Student: How does a small protein grip a surface where a few hydrophobic side chains lie among many charges of both signs? That is the problem at this site on a bacterial DUF985 domain-containing protein.

The target sequence is: MKEDRARSQDRKAKEIHPDTKAIIEHYQFQRLPVESTLYVSTYRSGVKTLEGGPLSTAMIGLYSDSPESLSLFHRLTADEVWHFYGGDPLKLVLLYPDGSSEDITMGNDFVKGQLVQFVVPAGVWQAGYMVPGGRYSLFGCTMAPGFTGSCFEAGTTDELLKKYPQRSEEIIRLSVRGIREKMPDGFSG

The starting design, an 85-residue minibinder, is: SINIFELSYDEFEDLVDEISDDIFDEMEDLIINADPDDFDDLIDFYLFIVKADYYGGDDFFDDDELDELRDLKRELKAAIIRVIR

The predicted pose of the binder on its target:
Amino acid sequence: MKEDRARSQDRKAKEIHPDTKAIIEHYQFQRLPVESTLYVSTYRSGVKTLEGGPLSTAMIGLYSDSPESLSLFHRLTADEVWHFYGGDPLKLVLLYPDGSSEDITMGNDFVKGQLVQFVVPAGVWQAGYMVPGGRYSLFGCTMAPGFTGSCFEAGTTDELLKKYPQRSEEIIRLSVRGIREKMPDGFSG
Amino acid sequence: SINIFELSYDEFEDLVDEISDDIFDEMEDLIINADPDDFDDLIDFYLFIVKADYYGGDDFFDDDELDELRDLKRELKAAIIRVIR
Repeated sequence: MKEDRARSQDRKAKEIHPDTKAIIEHYQFQRLPVESTLYVSTYRSGVKTLEGGPLSTAMIGLYSDSPESLSLFHRLTADEVWHFYGGDPLKLVLLYPDGSSEDITMGNDFVKGQLVQFVVPAGVWQAGYMVPGGRYSLFGCTMAPGFTGSCFEAGTTDELLKKYPQRSEEIIRLSVRGIREKMPDGFSG
Repeated sequence: SINIFELSYDEFEDLVDEISDDIFDEMEDLIINADPDDFDDLIDFYLFIVKADYYGGDDFFDDDELDELRDLKRELKAAIIRVIR
């Protein structure tokens, strides 16, 4: 009974779009620990802050449905600037300390209000994914002070559901279960 | 637990082929009887439905089954919220 309509949807998410395959080969993306995003680190300042981390960092990331790439809920101790570079639109889901939430759509369609740049403030829970039906979303993230493993905190399903029940569908999909995970020892981005 | 989001289409199809015809009754029984120890099982069933929708639910289920899955997804979410401490 499961196959009656299978053939009518030729470009289902199960196939890797040729454009997606090509851009992954070009950048040689790797998986971010915990967060699972396909990314490549492009810059870490040799200049240090007083706390010993890099003054700034930059990375390029990719979302896609196949291979699956998205960002699970996490928060950072510093502001993160998102830069949309191309491809199909992505969505950010933001959970604010006051209990409120917001969706941000990044992309190039300015008439629809899509943004090419957006700041996620320190302490805001964030998750992200490509708007369904696209090939890929190409973006960058910059931070000053720069990313270190110690700035990262994963959002767990039970903790986030208790505070943000209005976003339960996204939280169930985009959070980790169990003990709050940290970046592996020595991970610098 | 099994990470259902890591399953390919073919792996998910194999999972659906191996699931018994009474999976809908299993979900309903879990929803009715759930306690906090069932949290992960509730999440797994919810994500199963999400993954089926992601891969095109009508590839795997008929219209009546899809209607039932939509109802079960809502009930699973309510049960998840209910068992959270």

Tutor: It has to cover the nonpolar groups while leaving the charges with either water or a partner. At the start, binder helices 4 and 5 lie against target Leu161 and Ile172 and their charged neighbours, including Arg173 and Arg177. Every structure and outcome here is computed, and none has been tested in the laboratory.

Student: The first trial is p.Phe5Tyr, in binder helix 1, where the phenylalanine rests against target Glu68 and Arg173. What happens?

Tutor: The mutation is predicted to be neutral, so the parent, meaning the best design so far, stays. Tyrosine keeps the contact with Arg173 and adds a hydrogen bond, but the binder shifts and its Asp58 loses a salt bridge to target Arg5.

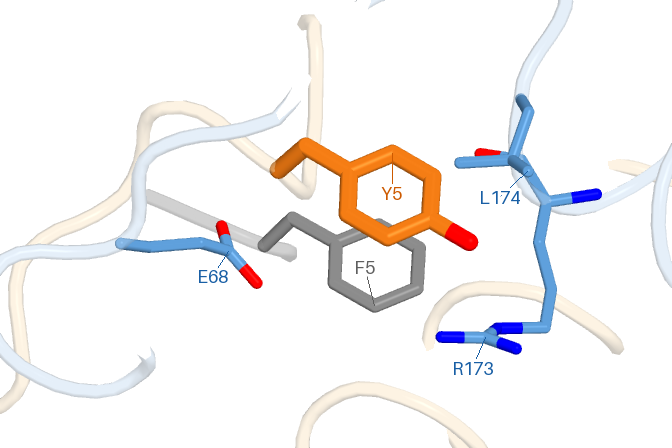
Binder p.Phe5Tyr near target Glu68, Arg173 and Leu174, with the old side chain gray, the new one orange and target residues blue. In every panel, a dashed line is a polar contact in that particular model; the discussion ignores those that don't recur across predictions.

Student: What about p.Arg85Lys, at the binder's C-terminus, where arginine has no lasting target contact?

Tutor: The model finds no real difference. Lysine has no partner either. The pose moves, and target Arg5 pairs with binder Asp17 in place of Asp58.

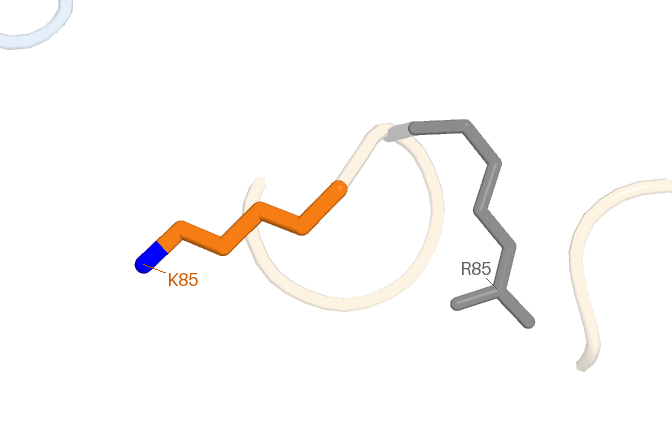
Binder p.Arg85Lys, with the old binder laid onto the new pose and no target residue close enough to draw.

Student: And p.Asp58Glu, which lengthens the loop residue that pairs with target Arg5?

Tutor: It is predicted to be neutral. The binder shifts and the glutamate makes no stable contact, which suggests that this salt bridge contributes little.

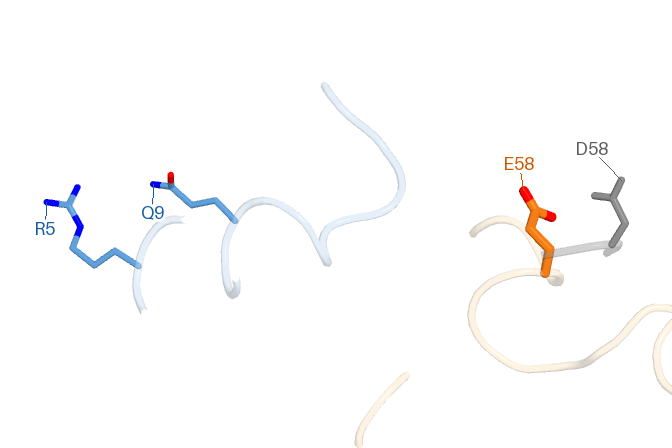
Binder p.Asp58Glu with target Arg5 and Gln9.

Student: In helix 2, p.Glu13Asp shortens an acid that has no regular target partner. How does it fare?

Tutor: By the model, binding is about as likely as before. The aspartate also stays free, and binder Asp58 again loses its salt bridge at no evident cost.

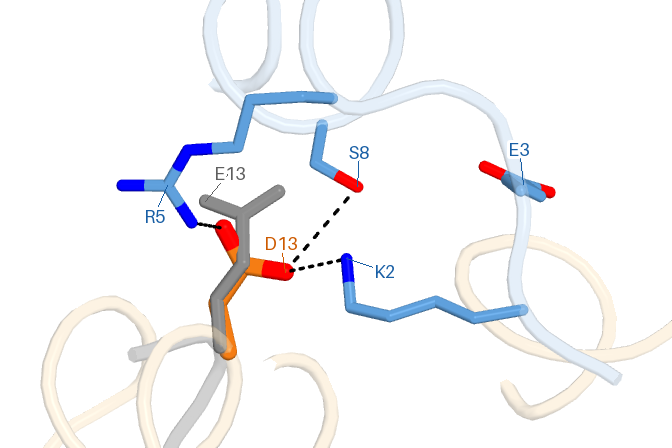
Binder p.Glu13Asp with target Lys2, Glu3, Arg5 and Ser8.

Student: Next is p.Phe5Met/p.Leu66Val/p.Ile81Arg. Phe5 lies against target Glu68 and Arg173. In helix 5, Leu66 has no lasting target contact and Ile81 grazes target Leu161 and Ser168.

Tutor: The combination is predicted to be deleterious and is dropped. The model cannot place the binder reliably, so there are no new contacts to interpret. A charge beside Leu161 may be unwelcome, or valine may weaken the helix, but no single mutation can be blamed.

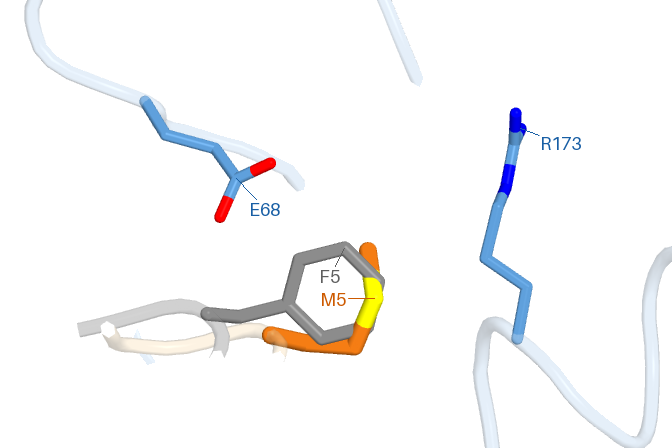
Binder p.Phe5Met with target Glu68 and Arg173.

Student: What does p.Val50Asp do? That valine, in helix 4, leans on target Arg173.

Tutor: It is predicted to be beneficial, and this design becomes the parent. Asp50 forms a salt bridge with Arg173, while the pose adjusts and the link from binder Asp58 to target Arg5 goes. The likely reason is that a carboxylate complements the arginine's positive charge, where valine offers only a nonpolar surface.

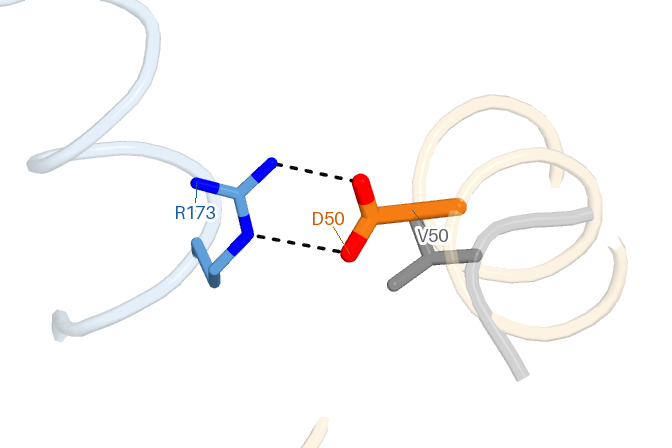
Binder p.Val50Asp with target Arg173.

Student: On the same helix, p.Ile43Tyr replaces a side chain nestled against target Ile172 and Arg177. What follows?

Tutor: The design is far less likely to bind, by the model, and is discarded. No dependable pose emerges. Isoleucine probably fits closely between Ile172 and the hydrocarbon part of Arg177, leaving too little room for a large ring with a polar tip.

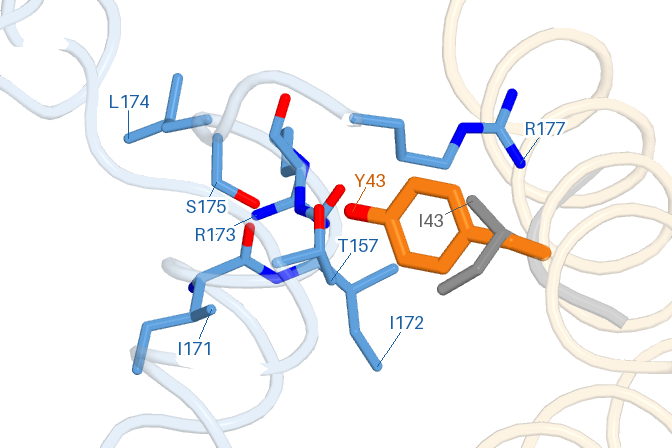
Binder p.Ile43Tyr laid onto the parent's pose, with target residues including Thr157, Ile172 and Arg177.

Student: And p.Phe39Tyr, also in helix 4, where the ring contacts target Thr157 and Asp158?

Tutor: That is predicted to be deleterious, so phenylalanine stays. Tyrosine hydrogen-bonds to the Asp158 backbone but leaves Thr157. As the pose shifts, binder Tyr54 meets target Asp65 and binder Ile81 loses target Leu161. Accommodating the hydroxyl may cost more in packing than the hydrogen bond returns.

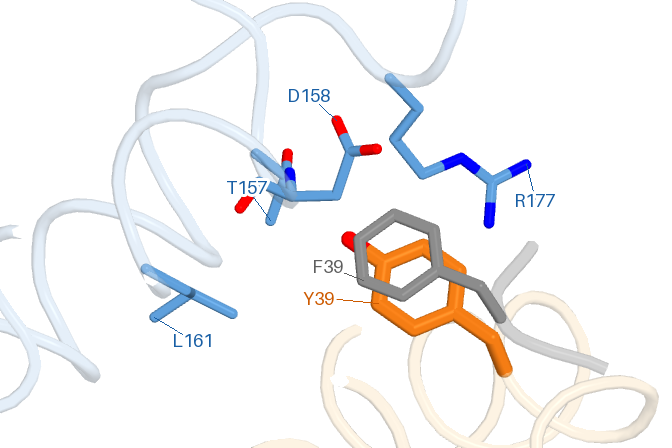
Binder p.Phe39Tyr with target Thr157, Asp158, Leu161 and Arg177.

Student: How about p.Arg85Gln, which takes the charge off that unpartnered terminal side chain?

Tutor: The prediction is neutral, and the parent keeps arginine. The pose moves, but glutamine finds no partner, so this charge seems unimportant.

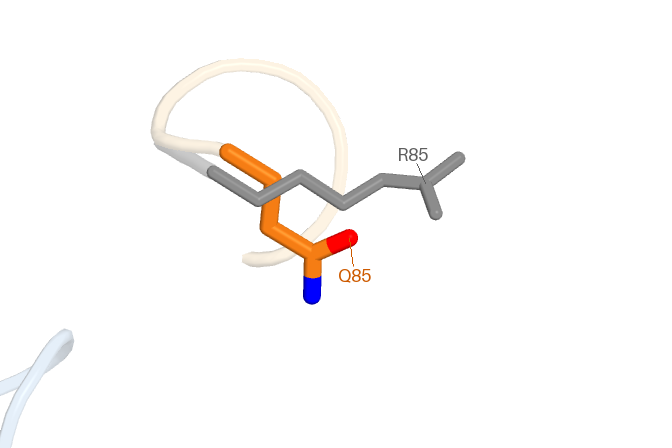
Binder p.Arg85Gln, with no target residue close enough to draw.

Student: Then comes p.Asn3Glu/p.Asp62Glu/p.Ile84Val. Asn3 in helix 1 and Asp62 in a loop have no stable target contacts, while Ile84 in helix 5 sits against target Leu161 and Lys162.

Tutor: Together they are predicted to be beneficial, and all three carry forward. Val84 keeps both contacts and adds target Asp158, Glu62 brushes target Lys2, and Glu3 remains free. In the shifted pose, binder Phe39 reaches Leu161 and binder Ile81 moves from Leu161 to target Ser168. Binder Phe5 loses its packing with target Glu68, and binder Asp59 nears the like charge of target Asp10. The smaller valine may let the helices settle better, though its effect is not isolated.

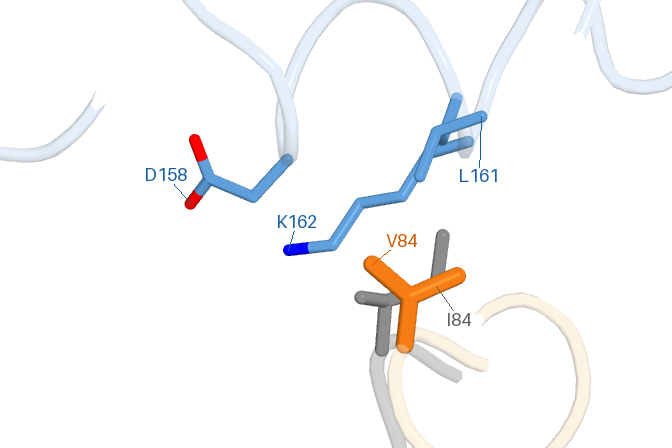
Binder p.Ile84Val with target Asp158, Leu161 and Lys162.

Student: What of p.Ile19Val, at a loop position with no persistent target contact?

Tutor: It is predicted to be neutral and is not kept. Valine does not engage the target either. Binder Asp17 pairs with target Arg5 and binder Asp59 moves clear of target Asp10, without apparent benefit.

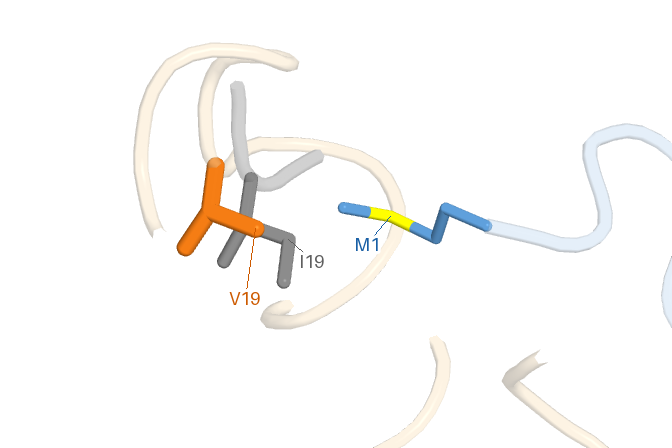
Binder p.Ile19Val with target Met1.

Student: Now take p.Asp10Gln/p.Phe39Lys/p.Ile80Leu. The binder's own Asp10, in helix 2, has no target partner. Phe39 touches target Thr157, Asp158 and Leu161, and Ile80 in helix 5 touches target Ile172.

Tutor: By the model this design is less likely to bind, so the parent stands. Lys39 forms a salt bridge with Asp158 but gives up Thr157 and Leu161. Leu80 contacts Leu161 and Ile172, and Gln10 stays free. Binder Leu47 gains target Arg173, but binder Asp40 loses its salt bridge to target Arg177 and binder Ile43 leaves Ile172. Losing the ring's packing is a plausible cause, in line with the tyrosine result, although the other mutations may contribute.

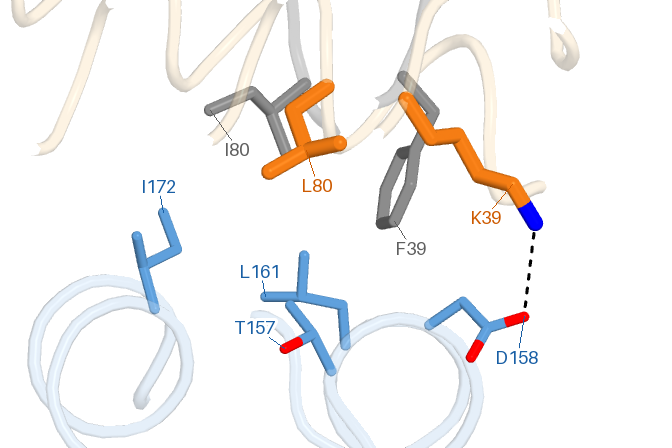
Binder p.Phe39Lys/p.Ile80Leu with target Thr157, Asp158, Leu161 and Ile172.

Student: In this parent, binder Asp58 has a backbone hydrogen bond with target Arg5. What does p.Asp58Ala do?

Tutor: It is predicted to be neutral, and aspartate remains. Alanine holds no contact, and binder Asp59 again draws away from target Asp10. Position 58 appears to matter little.

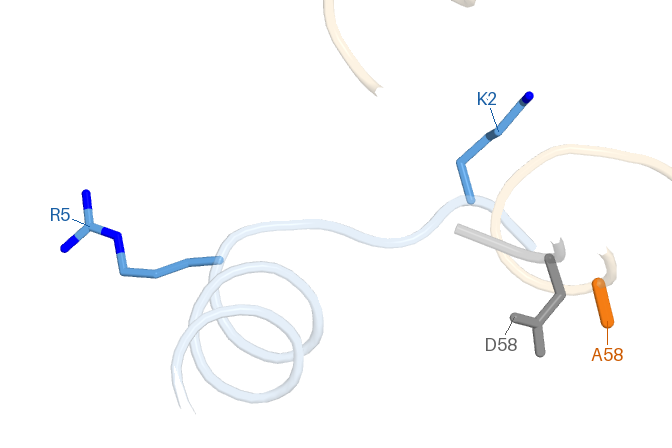
Binder p.Asp58Ala with target Lys2 and Arg5.

Student: And p.Lys77Met, in helix 5? The lysine touches target Ser168 and forms a salt bridge with target Glu169.

Tutor: Modelled binding is about the same, so it is not adopted. Methionine lies against target Ser168, Glu169 and Ile172. Binder Phe5 gains target Glu68 and Leu70, while binder Lys51 loses its salt bridge to Glu68 and binder Ile81 leaves Ser168. Added packing may roughly offset the lost charge pairs.

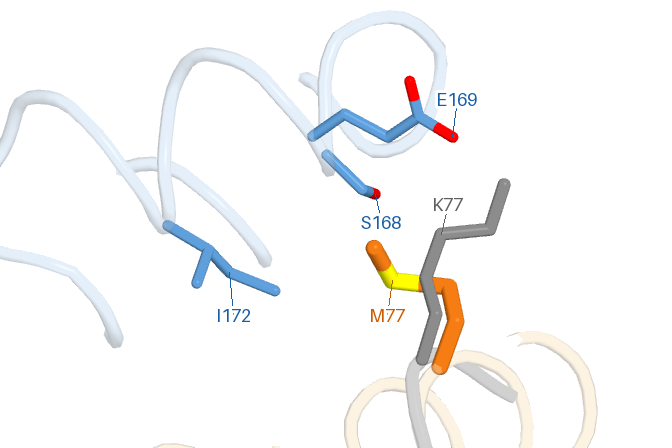
Binder p.Lys77Met with target Ser168, Glu169 and Ile172.

Student: What happens with p.Phe5Gln/p.Ile81Leu/p.Arg85Gln? In the parent, Phe5 only skims target Glu68 and Arg173, Ile81 rests on target Ser168, and Arg85 just reaches target Pro165.

Tutor: This design is more likely to bind, by the model, and becomes the parent. Gln5 hydrogen-bonds to the Arg173 backbone, Leu81 covers both Pro165 and Ser168, and Gln85 is free. Binder Tyr9 leaves target Lys14, and binder Asp59 no longer crowds target Asp10. Since p.Arg85Gln alone is neutral in an earlier parent, the new hydrogen bond or the leucine's packing seems the likelier source, but they cannot be separated.

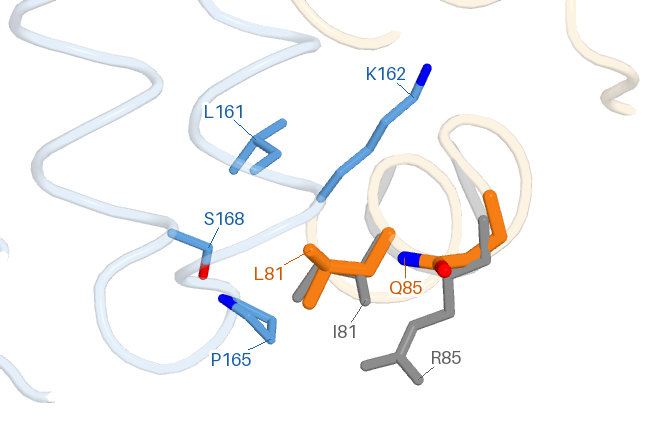
Binder p.Ile81Leu/p.Arg85Gln with target Leu161, Lys162, Pro165 and Ser168.

Student: The mutations p.Asp35Ser/p.Asp58Ala/p.Phe61Tyr all fall in loops. Asp35 has no target partner, Asp58 now has a backbone hydrogen bond with target Lys2, and Phe61 grazes that lysine.

Tutor: The set is predicted to be neutral and is left behind. The pose shifts and none of the new residues holds the target, so those Lys2 contacts look dispensable.

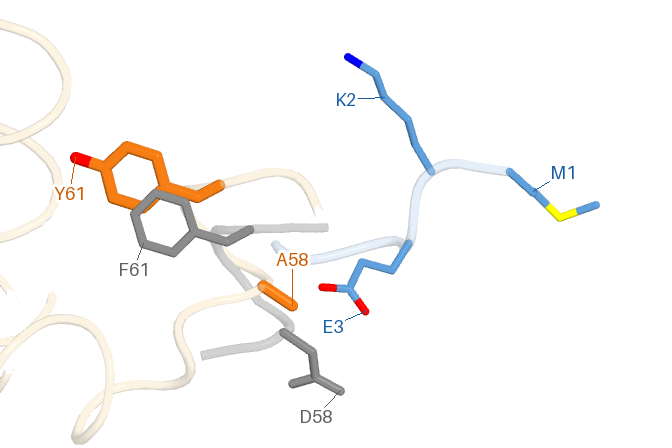
Binder p.Asp58Ala/p.Phe61Tyr with target Met1, Lys2 and Glu3.

Student: And p.Gln5Met/p.Glu6Ala/p.Asp58Glu? Gln5 bonds to the backbone of target Arg173, neighbouring Glu6 has no target partner, and Asp58 bonds with target Lys2.

Tutor: The prediction is neutral, leaving the parent unchanged. Met5 lies against Arg173, while Ala6 and Glu58 make no lasting contact. Packing can apparently replace the glutamine's hydrogen bond, which also makes methionine a less likely culprit in the earlier deleterious combination.

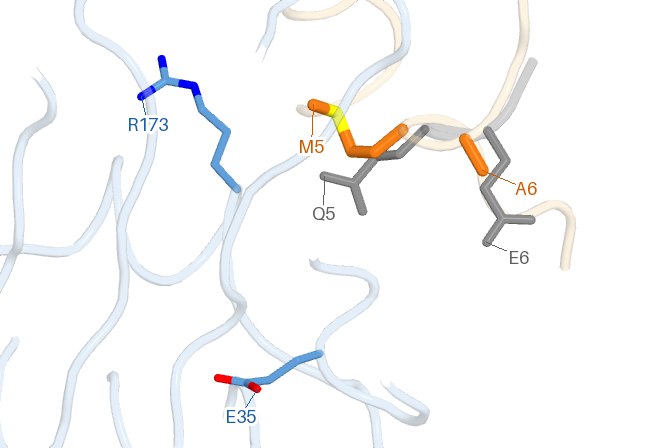
Binder p.Gln5Met/p.Glu6Ala with target Glu35 and Arg173.

Student: Which design comes out best overall?

Tutor: The one carrying p.Asn3Glu/p.Phe5Gln/p.Val50Asp/p.Asp62Glu/p.Ile81Leu/p.Ile84Val/p.Arg85Gln. By the model it is far more likely to bind than the starting design, and its interface is predicted with confidence.

Its sequence is: SIEIQELSYDEFEDLVDEISDDIFDEMEDLIINADPDDFDDLIDFYLFIDKADYYGGDDFFEDDELDELRDLKRELKAAILRVVQ

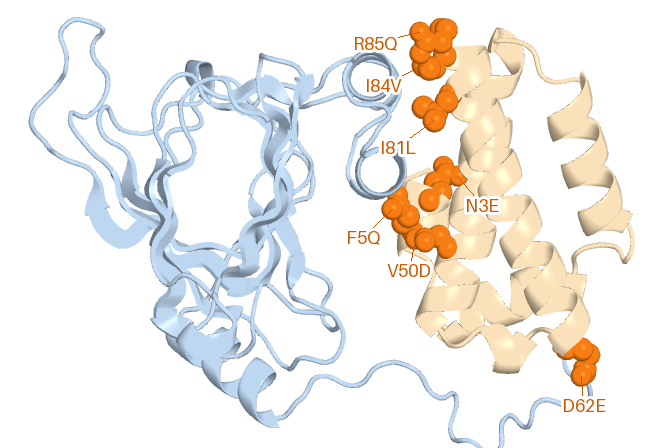
The whole final complex, with the target pale blue, the binder pale orange and side chains that differ from the start as orange spheres.

Student: So what does this target want from a binder?

Tutor: The predictions favor an interface carried by helices 4 and 5, with acids facing the target's arginines. Binder Asp50 pairs with target Arg173, the only gain traced to a single mutation, and binder Asp40 and Asp44 pair with target Arg177. Beside these charges, binder Ile43, Tyr46, Leu47 and Ile80 provide hydrophobic cover for target Ile172, while Phe39 spans target Thr157, Asp158 and Leu161.

They also favor modest aliphatic side chains, Leu81 and Val84, along the target surface from Asp158 to Ser168, although both arrive with other mutations. Binder positions 5 and 77 appear to accept either polar contacts or packing, and changes at 13, 19, 58 and 85 offer little alone.

What the predictions disfavor most is the bulky tyrosine at 43. They also argue against a polar replacement for Phe39 and, less certainly, arginine at 81. A new hydrogen bond or salt bridge seems a poor bargain here when it disturbs the hydrophobic fit of helix 4.